# Shaping a minibinder for a NifU-like protein

The target is a NIF system FeS cluster assembly NifU N-terminal domain-containing protein from Verrucomicrobiota, possibly just one domain of it.

Target sequence: MTKDAYREILEFHAEHPQGSEPLEDHDCEGTYRSQKTGNHCSVRIKLADGAIERLSAEVKGSALARACASLMVSALVGVRMSEARKTALGVKSFLEAKDASDLPGELIVYRSILSFPERFDCALLAWRAFLESEGS

Starting 94-residue minibinder: QSIFDVLKEILKEVGKEAKKRGIPDAGDFLFFFLLELMNYEDEMKGMTVDEIADLAMDEFDEMLKESDKFSPETKKILRELFKEFLEEFKKEFQ

The target's site is mostly helical. Its nonpolar residues include L10, A14, A63, L64 and the loop residue F116, and its charged ones include K3, R7, E11, E15 and R119. The binder meets it mainly through helix 2. Every structure and outcome here is computed, and none has been tested in the lab.

## Trial 1

Q: What does I10→A + F31→L + M63→F do? Binder F31, in helix 2, lies against target R7, L10 and E11. M63, in helix 3, grazes target R119, and I10 has no steady contact.

A: The modelled interaction gets stronger, and this becomes the working design. L31 keeps target R7 and L10, while F63 settles against target R119. The ring may suit arginine's flat end, though no edit is isolated.

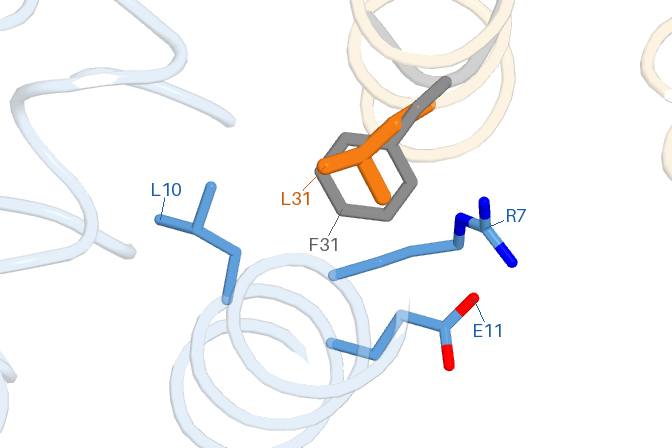
F31→L by target R7, L10 and E11, with the old side chain gray, the new one orange and target residues blue. Throughout, dashed lines are the polar contacts of just the one model drawn; the text counts only contacts that most of the models share.

## Trial 2

Q: What about K12→Q + F32→L? Binder K12, in helix 1, has no steady contact. F32, in helix 2, touches target L64, S112, I113 and F116.

A: The pair strengthens the modelled interaction and is carried forward. L32 keeps the three nonpolar partners, and Q12 brushes target R7. Leucine may fit this greasy patch more comfortably.

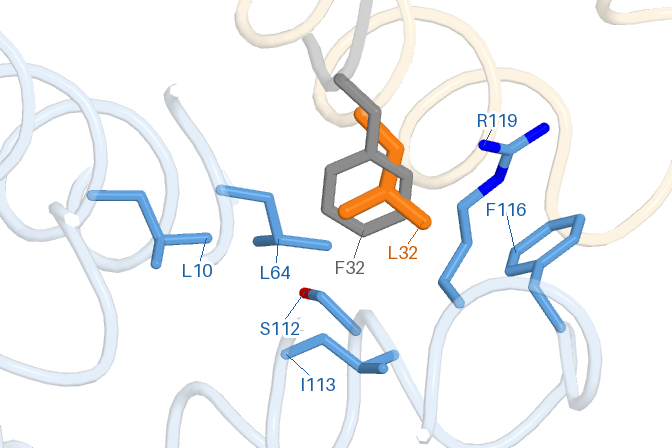
F32→L near target L64, I113 and F116.

## Trial 3

Q: How does D28→P + M38→Y + T74→E fare? In helix 2, binder D28 forms a salt bridge with target K3, hydrogen-bonds to S112 and touches F116, while M38 covers target A14 and E15. T74 has no steady contact.

A: The modelled interaction gets much weaker. Y38 adds a hydrogen bond to target E15, but P28 keeps only F116. Losing aspartate's polar bonds is a plausible cause.

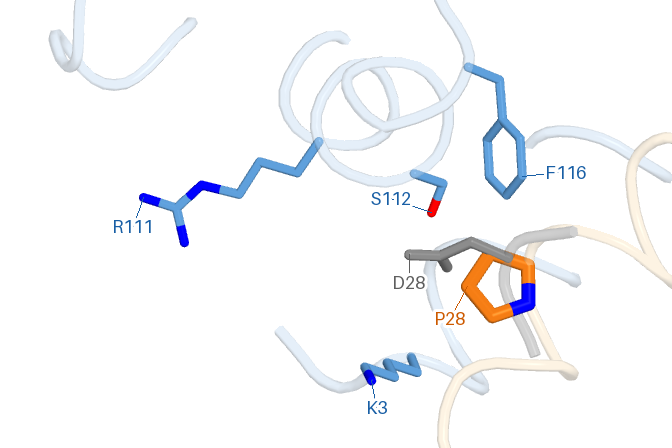
D28→P near target K3, S112 and F116.

## Trial 4

Q: What comes of G27→E + L34→Y + S67→I? In helix 2, binder G27 has no steady contact and L34 rests on target E11. Loop residue S67 hydrogen-bonds to target E118.

A: A stronger modelled interaction makes this the working design. Y34 keeps target E11 and hydrogen-bonds to E15, and I67 leans on target F116. These gains may outweigh placing E27 near the like charge of target D4.

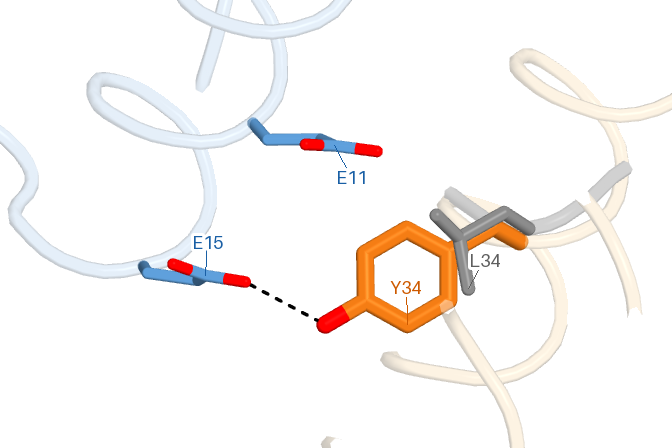
L34→Y beside target E11 and E15.

## Trial 5

Q: What happens with K20→A + D28→P? Binder K20, in helix 1, has no steady contact, while D28 bonds to target K3 and S112.

A: The modelled interaction weakens. P28 touches target S112 and F116, but it cannot form aspartate's bonds, which probably explains the loss.

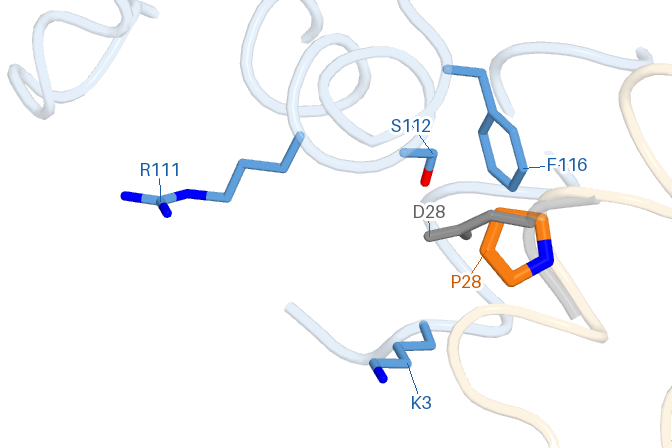
D28→P among target K3, S112 and F116.

## Trial 6

Q: And E27→D + D28→W + L31→Q? Binder E27 sits near target D4, D28 holds target K3 and S112, and L31 spans target R7, L10 and E11.

A: This leaves the modelled interaction far weaker. D27 takes over the salt bridge to target K3, and W28 touches target K3, Y6, S112 and F116, but Q31 keeps only R7. The extra bulk apparently cannot replace the S112 hydrogen bond and the cover over target L10.

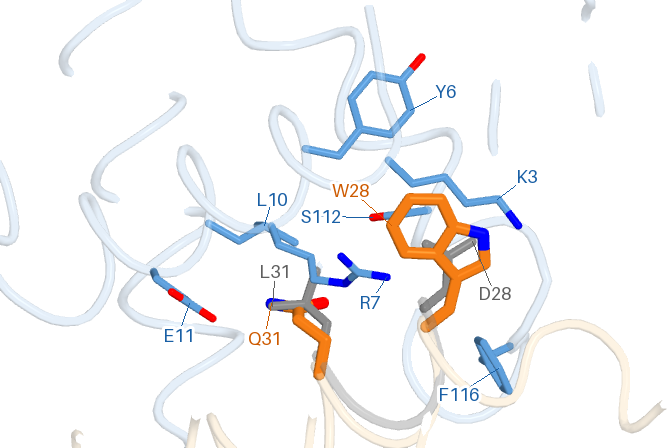
D28→W + L31→Q near target K3, R7, L10 and S112.

## Trial 7

Q: What does I3→V + M38→Y bring? Binder I3, in helix 1, has no steady contact, and M38 lies over target A14 and E15.

A: The modelled interaction is about the same, so the working design stays. Y38 keeps target E15 and exchanges A14 for A63, seemingly an even trade.

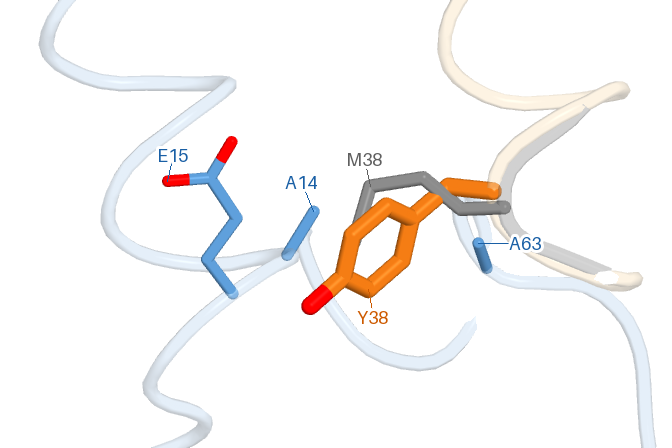
M38→Y by target A14, E15 and A63.

## Trial 8

Q: How about F29→I + L32→E + E66→R? Binder F29 touches target F116, and L32 touches L64 and F116. E66, in helix 3, forms a salt bridge with target R119.

A: The modelled interaction weakens sharply, and the binder's placement becomes too uncertain to read contacts. Likely culprits are a charge pushed into a nonpolar patch and an arginine facing target R119.

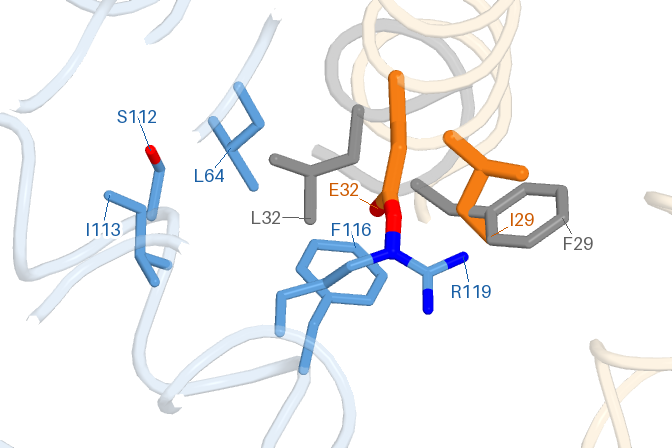
L32→E + F29→I near target L64, F116 and R119.

## Trial 9

Q: What follows from M38→Y + K91→E? Binder M38 contacts target A14 and E15, while K91, in helix 4, has no steady partner.

A: The modelled interaction holds roughly level, and neither edit is kept. Y38 again touches target E15 and A63. This tolerance suggests that tyrosine was not the main problem in trial 3.

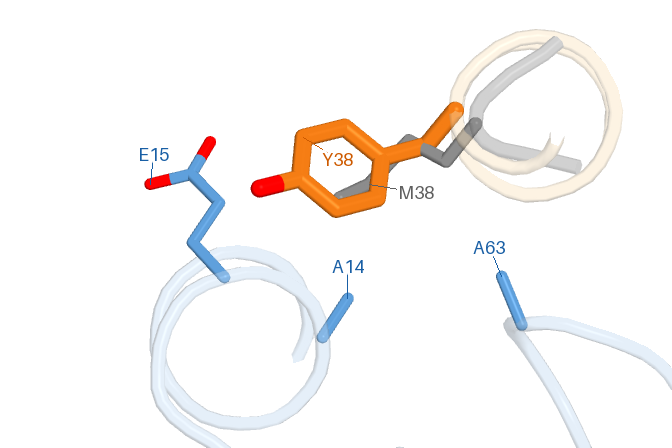
M38→Y next to target A14, E15 and A63.

## Trial 10

Q: What does E27→A + F29→M + L32→P do? Binder E27 is near target D4, F29 and L32 both meet target F116, and L32 also reaches L64.

A: The modelled interaction is much weaker, with no reliable placement for the binder. Proline lacks the backbone hydrogen that a helix needs, so P32 may distort helix 2 as well as removing leucine's contacts.

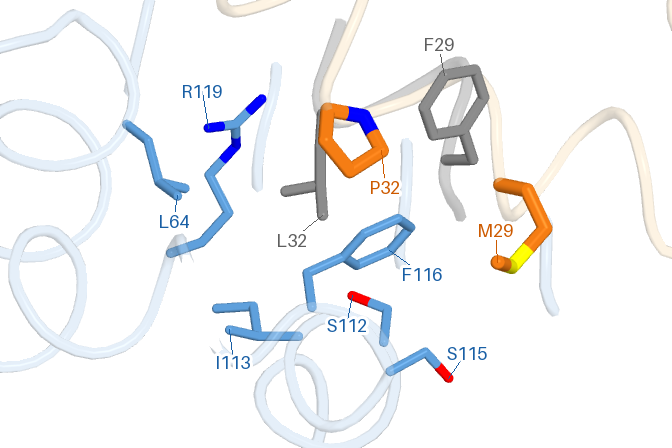
L32→P + F29→M near target L64 and F116.

## Trial 11

Q: Where does Y34→K + N39→K + F63→Q lead? Binder Y34 touches target E11 and bonds to E15. N39, in helix 2, touches target S62 and bonds to the backbone of A63. F63 rests on target R119.

A: It leads to a far weaker modelled interaction. K34 pairs with target E11 but sits near positive R7, K39 has no steady contact, and Q63 hydrogen-bonds to target R119. The new polar bonds seem a poor substitute for two rings and a backbone bond.

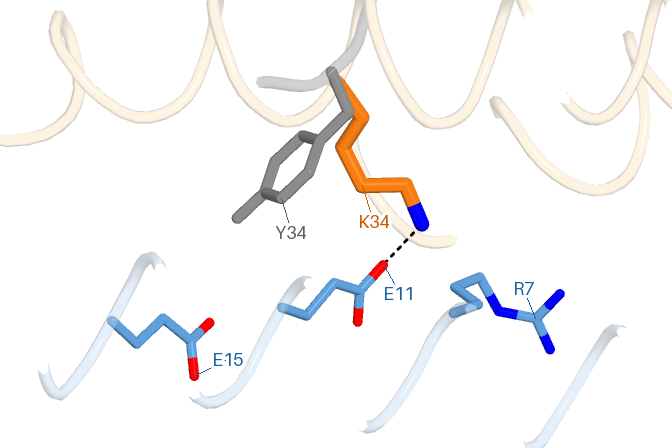
Y34→K among target R7, E11 and E15.

## Trial 12

Q: What about D28→T + N39→L + E66→Y? These binder residues bond to target K3 and S112, the A63 backbone, and R119, respectively.

A: The modelled interaction drops steeply in strength. T28 touches target S112 and F116, L39 touches S62, and Y66 only skims E118. All three lose their polar bonds, so the cost may be shared.

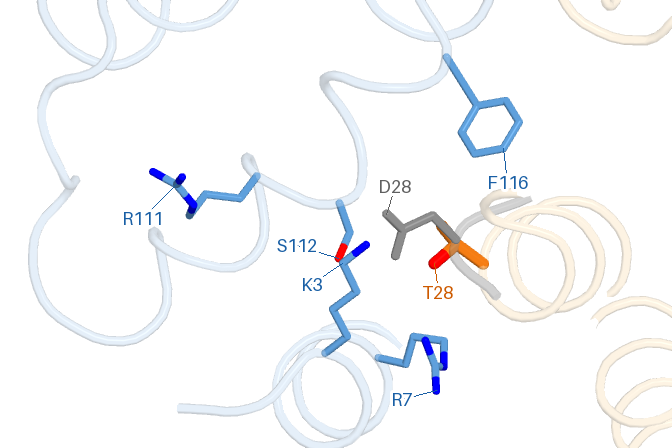
D28→T near target K3, S112 and F116.

## Trial 13

Q: How does I3→V + K19→E fare? Both binder residues lie in helix 1, without steady target contacts.

A: Little changes in the modelled interaction, and the working design stands. Neither replacement engages the target, which likely explains it.

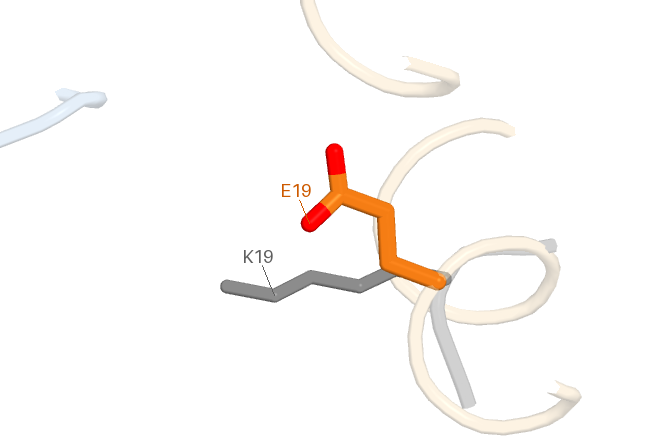
K19→E, with no target residue close enough to draw.

## Trial 14

Q: What comes of D25→Y + L31→F + L32→A? Binder loop residue D25 hydrogen-bonds to target S115 and touches F116. L31 covers target R7, L10 and E11, and L32 covers L64 and F116.

A: The modelled interaction becomes much weaker. F31 keeps the same partners, but Y25 loses the hydrogen bond and A32 has no steady contact. Alanine is probably too short to reach the nonpolar patch.

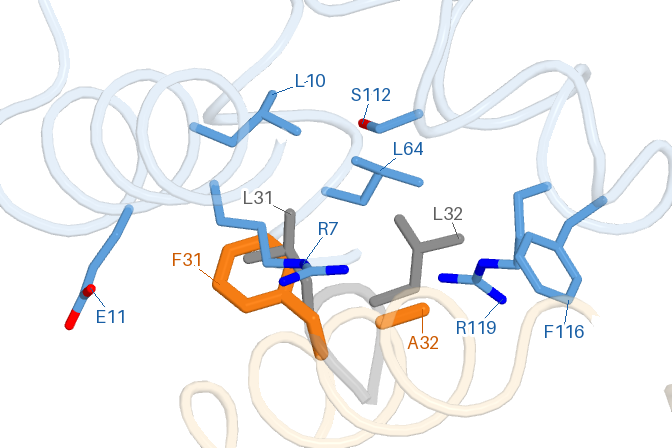
L31→F + L32→A near target R7, L10, L64 and F116.

## Trial 15

Q: What happens with E27→D + L35→I? Binder E27 lies near target D4, and L35, in helix 2, touches target L64.

A: The modelled interaction is essentially unchanged, and the edits are set aside. D27 grazes target K3, while I35 reaches target L10, A14, A63 and L64. The contacts don't explain why this wider reach brings no gain.

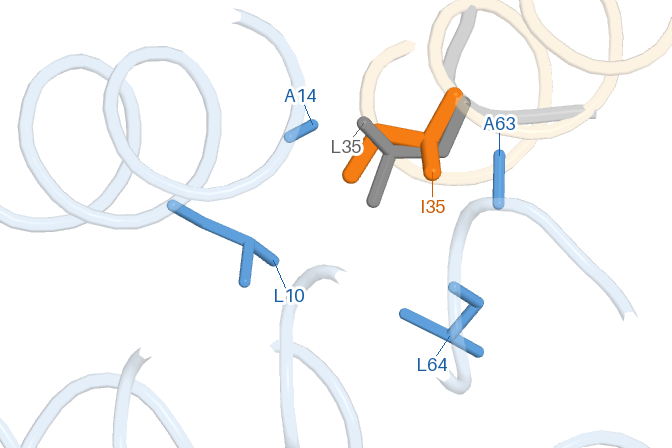
L35→I among target L10, A14, A63 and L64.

## Trial 16

Q: And F29→V + F63→W? The two binder rings rest on target F116 and R119, respectively.

A: A much weaker modelled interaction results. V29 still touches target F116, but W63 hardly meets R119, and binder F70 loses F116. Valine may be too small, tryptophan too large, or both.

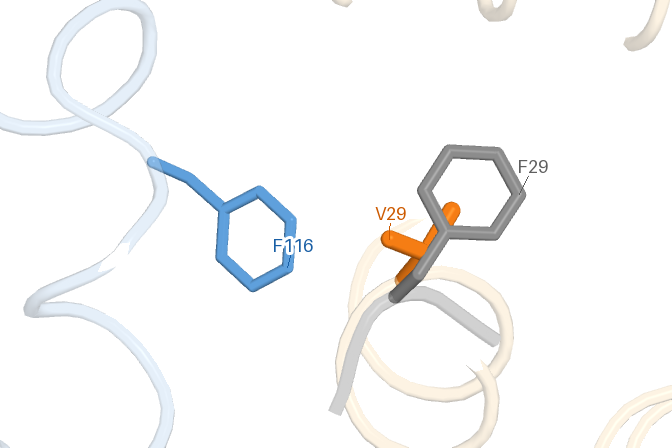
F29→V beside target F116.

## Trial 17

Q: What does L31→V + M38→F + E41→K do? Binder L31 spans target R7, L10 and E11, and M38 covers target A14 and E15. E41, in helix 2, has no steady contact.

A: The modelled interaction gets weaker. F38 adds target A63, and K41 pairs with target E15 as binder K8 shifts from E15 to E11. V31 reaches only target R7, so leaving L10 may be the cost.

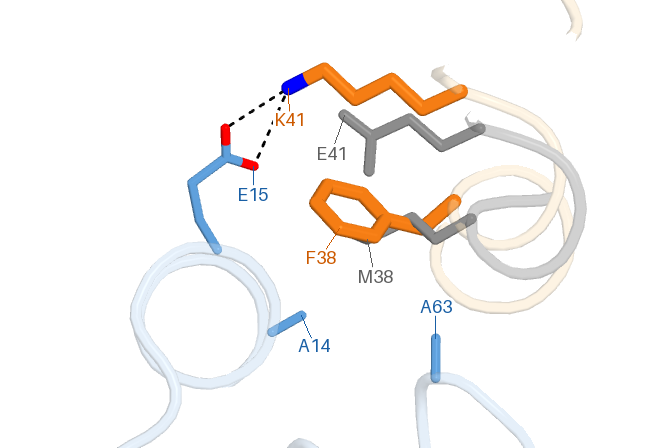
M38→F + E41→K near target A14, E15 and A63.

## Trial 18

Q: How about D28→P + D42→E + K65→A? Binder D28 bonds to target K3 and S112. D42, in helix 2, and K65, in helix 3, have no steady contacts.

A: These edits weaken the modelled interaction. P28 touches target S112 and F116 without polar bonds. The other two positions stay out of contact, which points again to position 28.

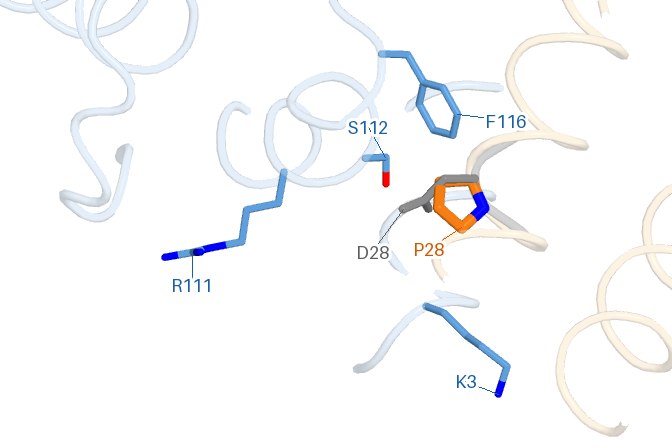
D28→P by target K3, S112 and F116.

## What this target wants

The best design is the working design from trial 4, which carries the edits of trials 1, 2 and 4. Its modelled interaction is far stronger than the starting design's, and its interface is confidently predicted.

Final sequence: QSIFDVLKEALQEVGKEAKKRGIPDAEDFLLLFYLELMNYEDEMKGMTVDEIADLAMDEFDEFLKEIDKFSPETKKILRELFKEFLEEFKKEFQ

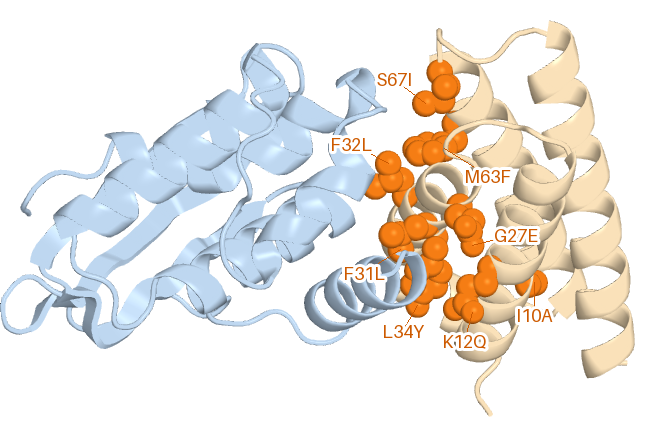
The final complex, with the target pale blue, the binder pale orange and side chains that differ from the start as orange spheres.

The predictions favor a nonpolar face on binder helix 2: L31 over target L10, L32 against target L64 and F116, and leucine or isoleucine at 35. Binder F29, I67 and F70 also gather around target F116, and F63 rests on target R119. Binder position 38 accepts methionine or tyrosine.

Around that face, they favor well-placed polar groups. Binder D28 bonds to target K3 and S112, and every trial that replaces it has a weaker modelled interaction. Binder D25 bonds to target S115, Y34 to target E15 and N39 to the target's A63 backbone, while E36 and E66 pair with target R119.

Since the edits come in groups, these are inferences, but the predictions argue against charge, proline or alanine at binder position 32, a short or polar side chain at 31, and giving up the ring at 29 or 63 or the polar bonds at 28, 39 and 66.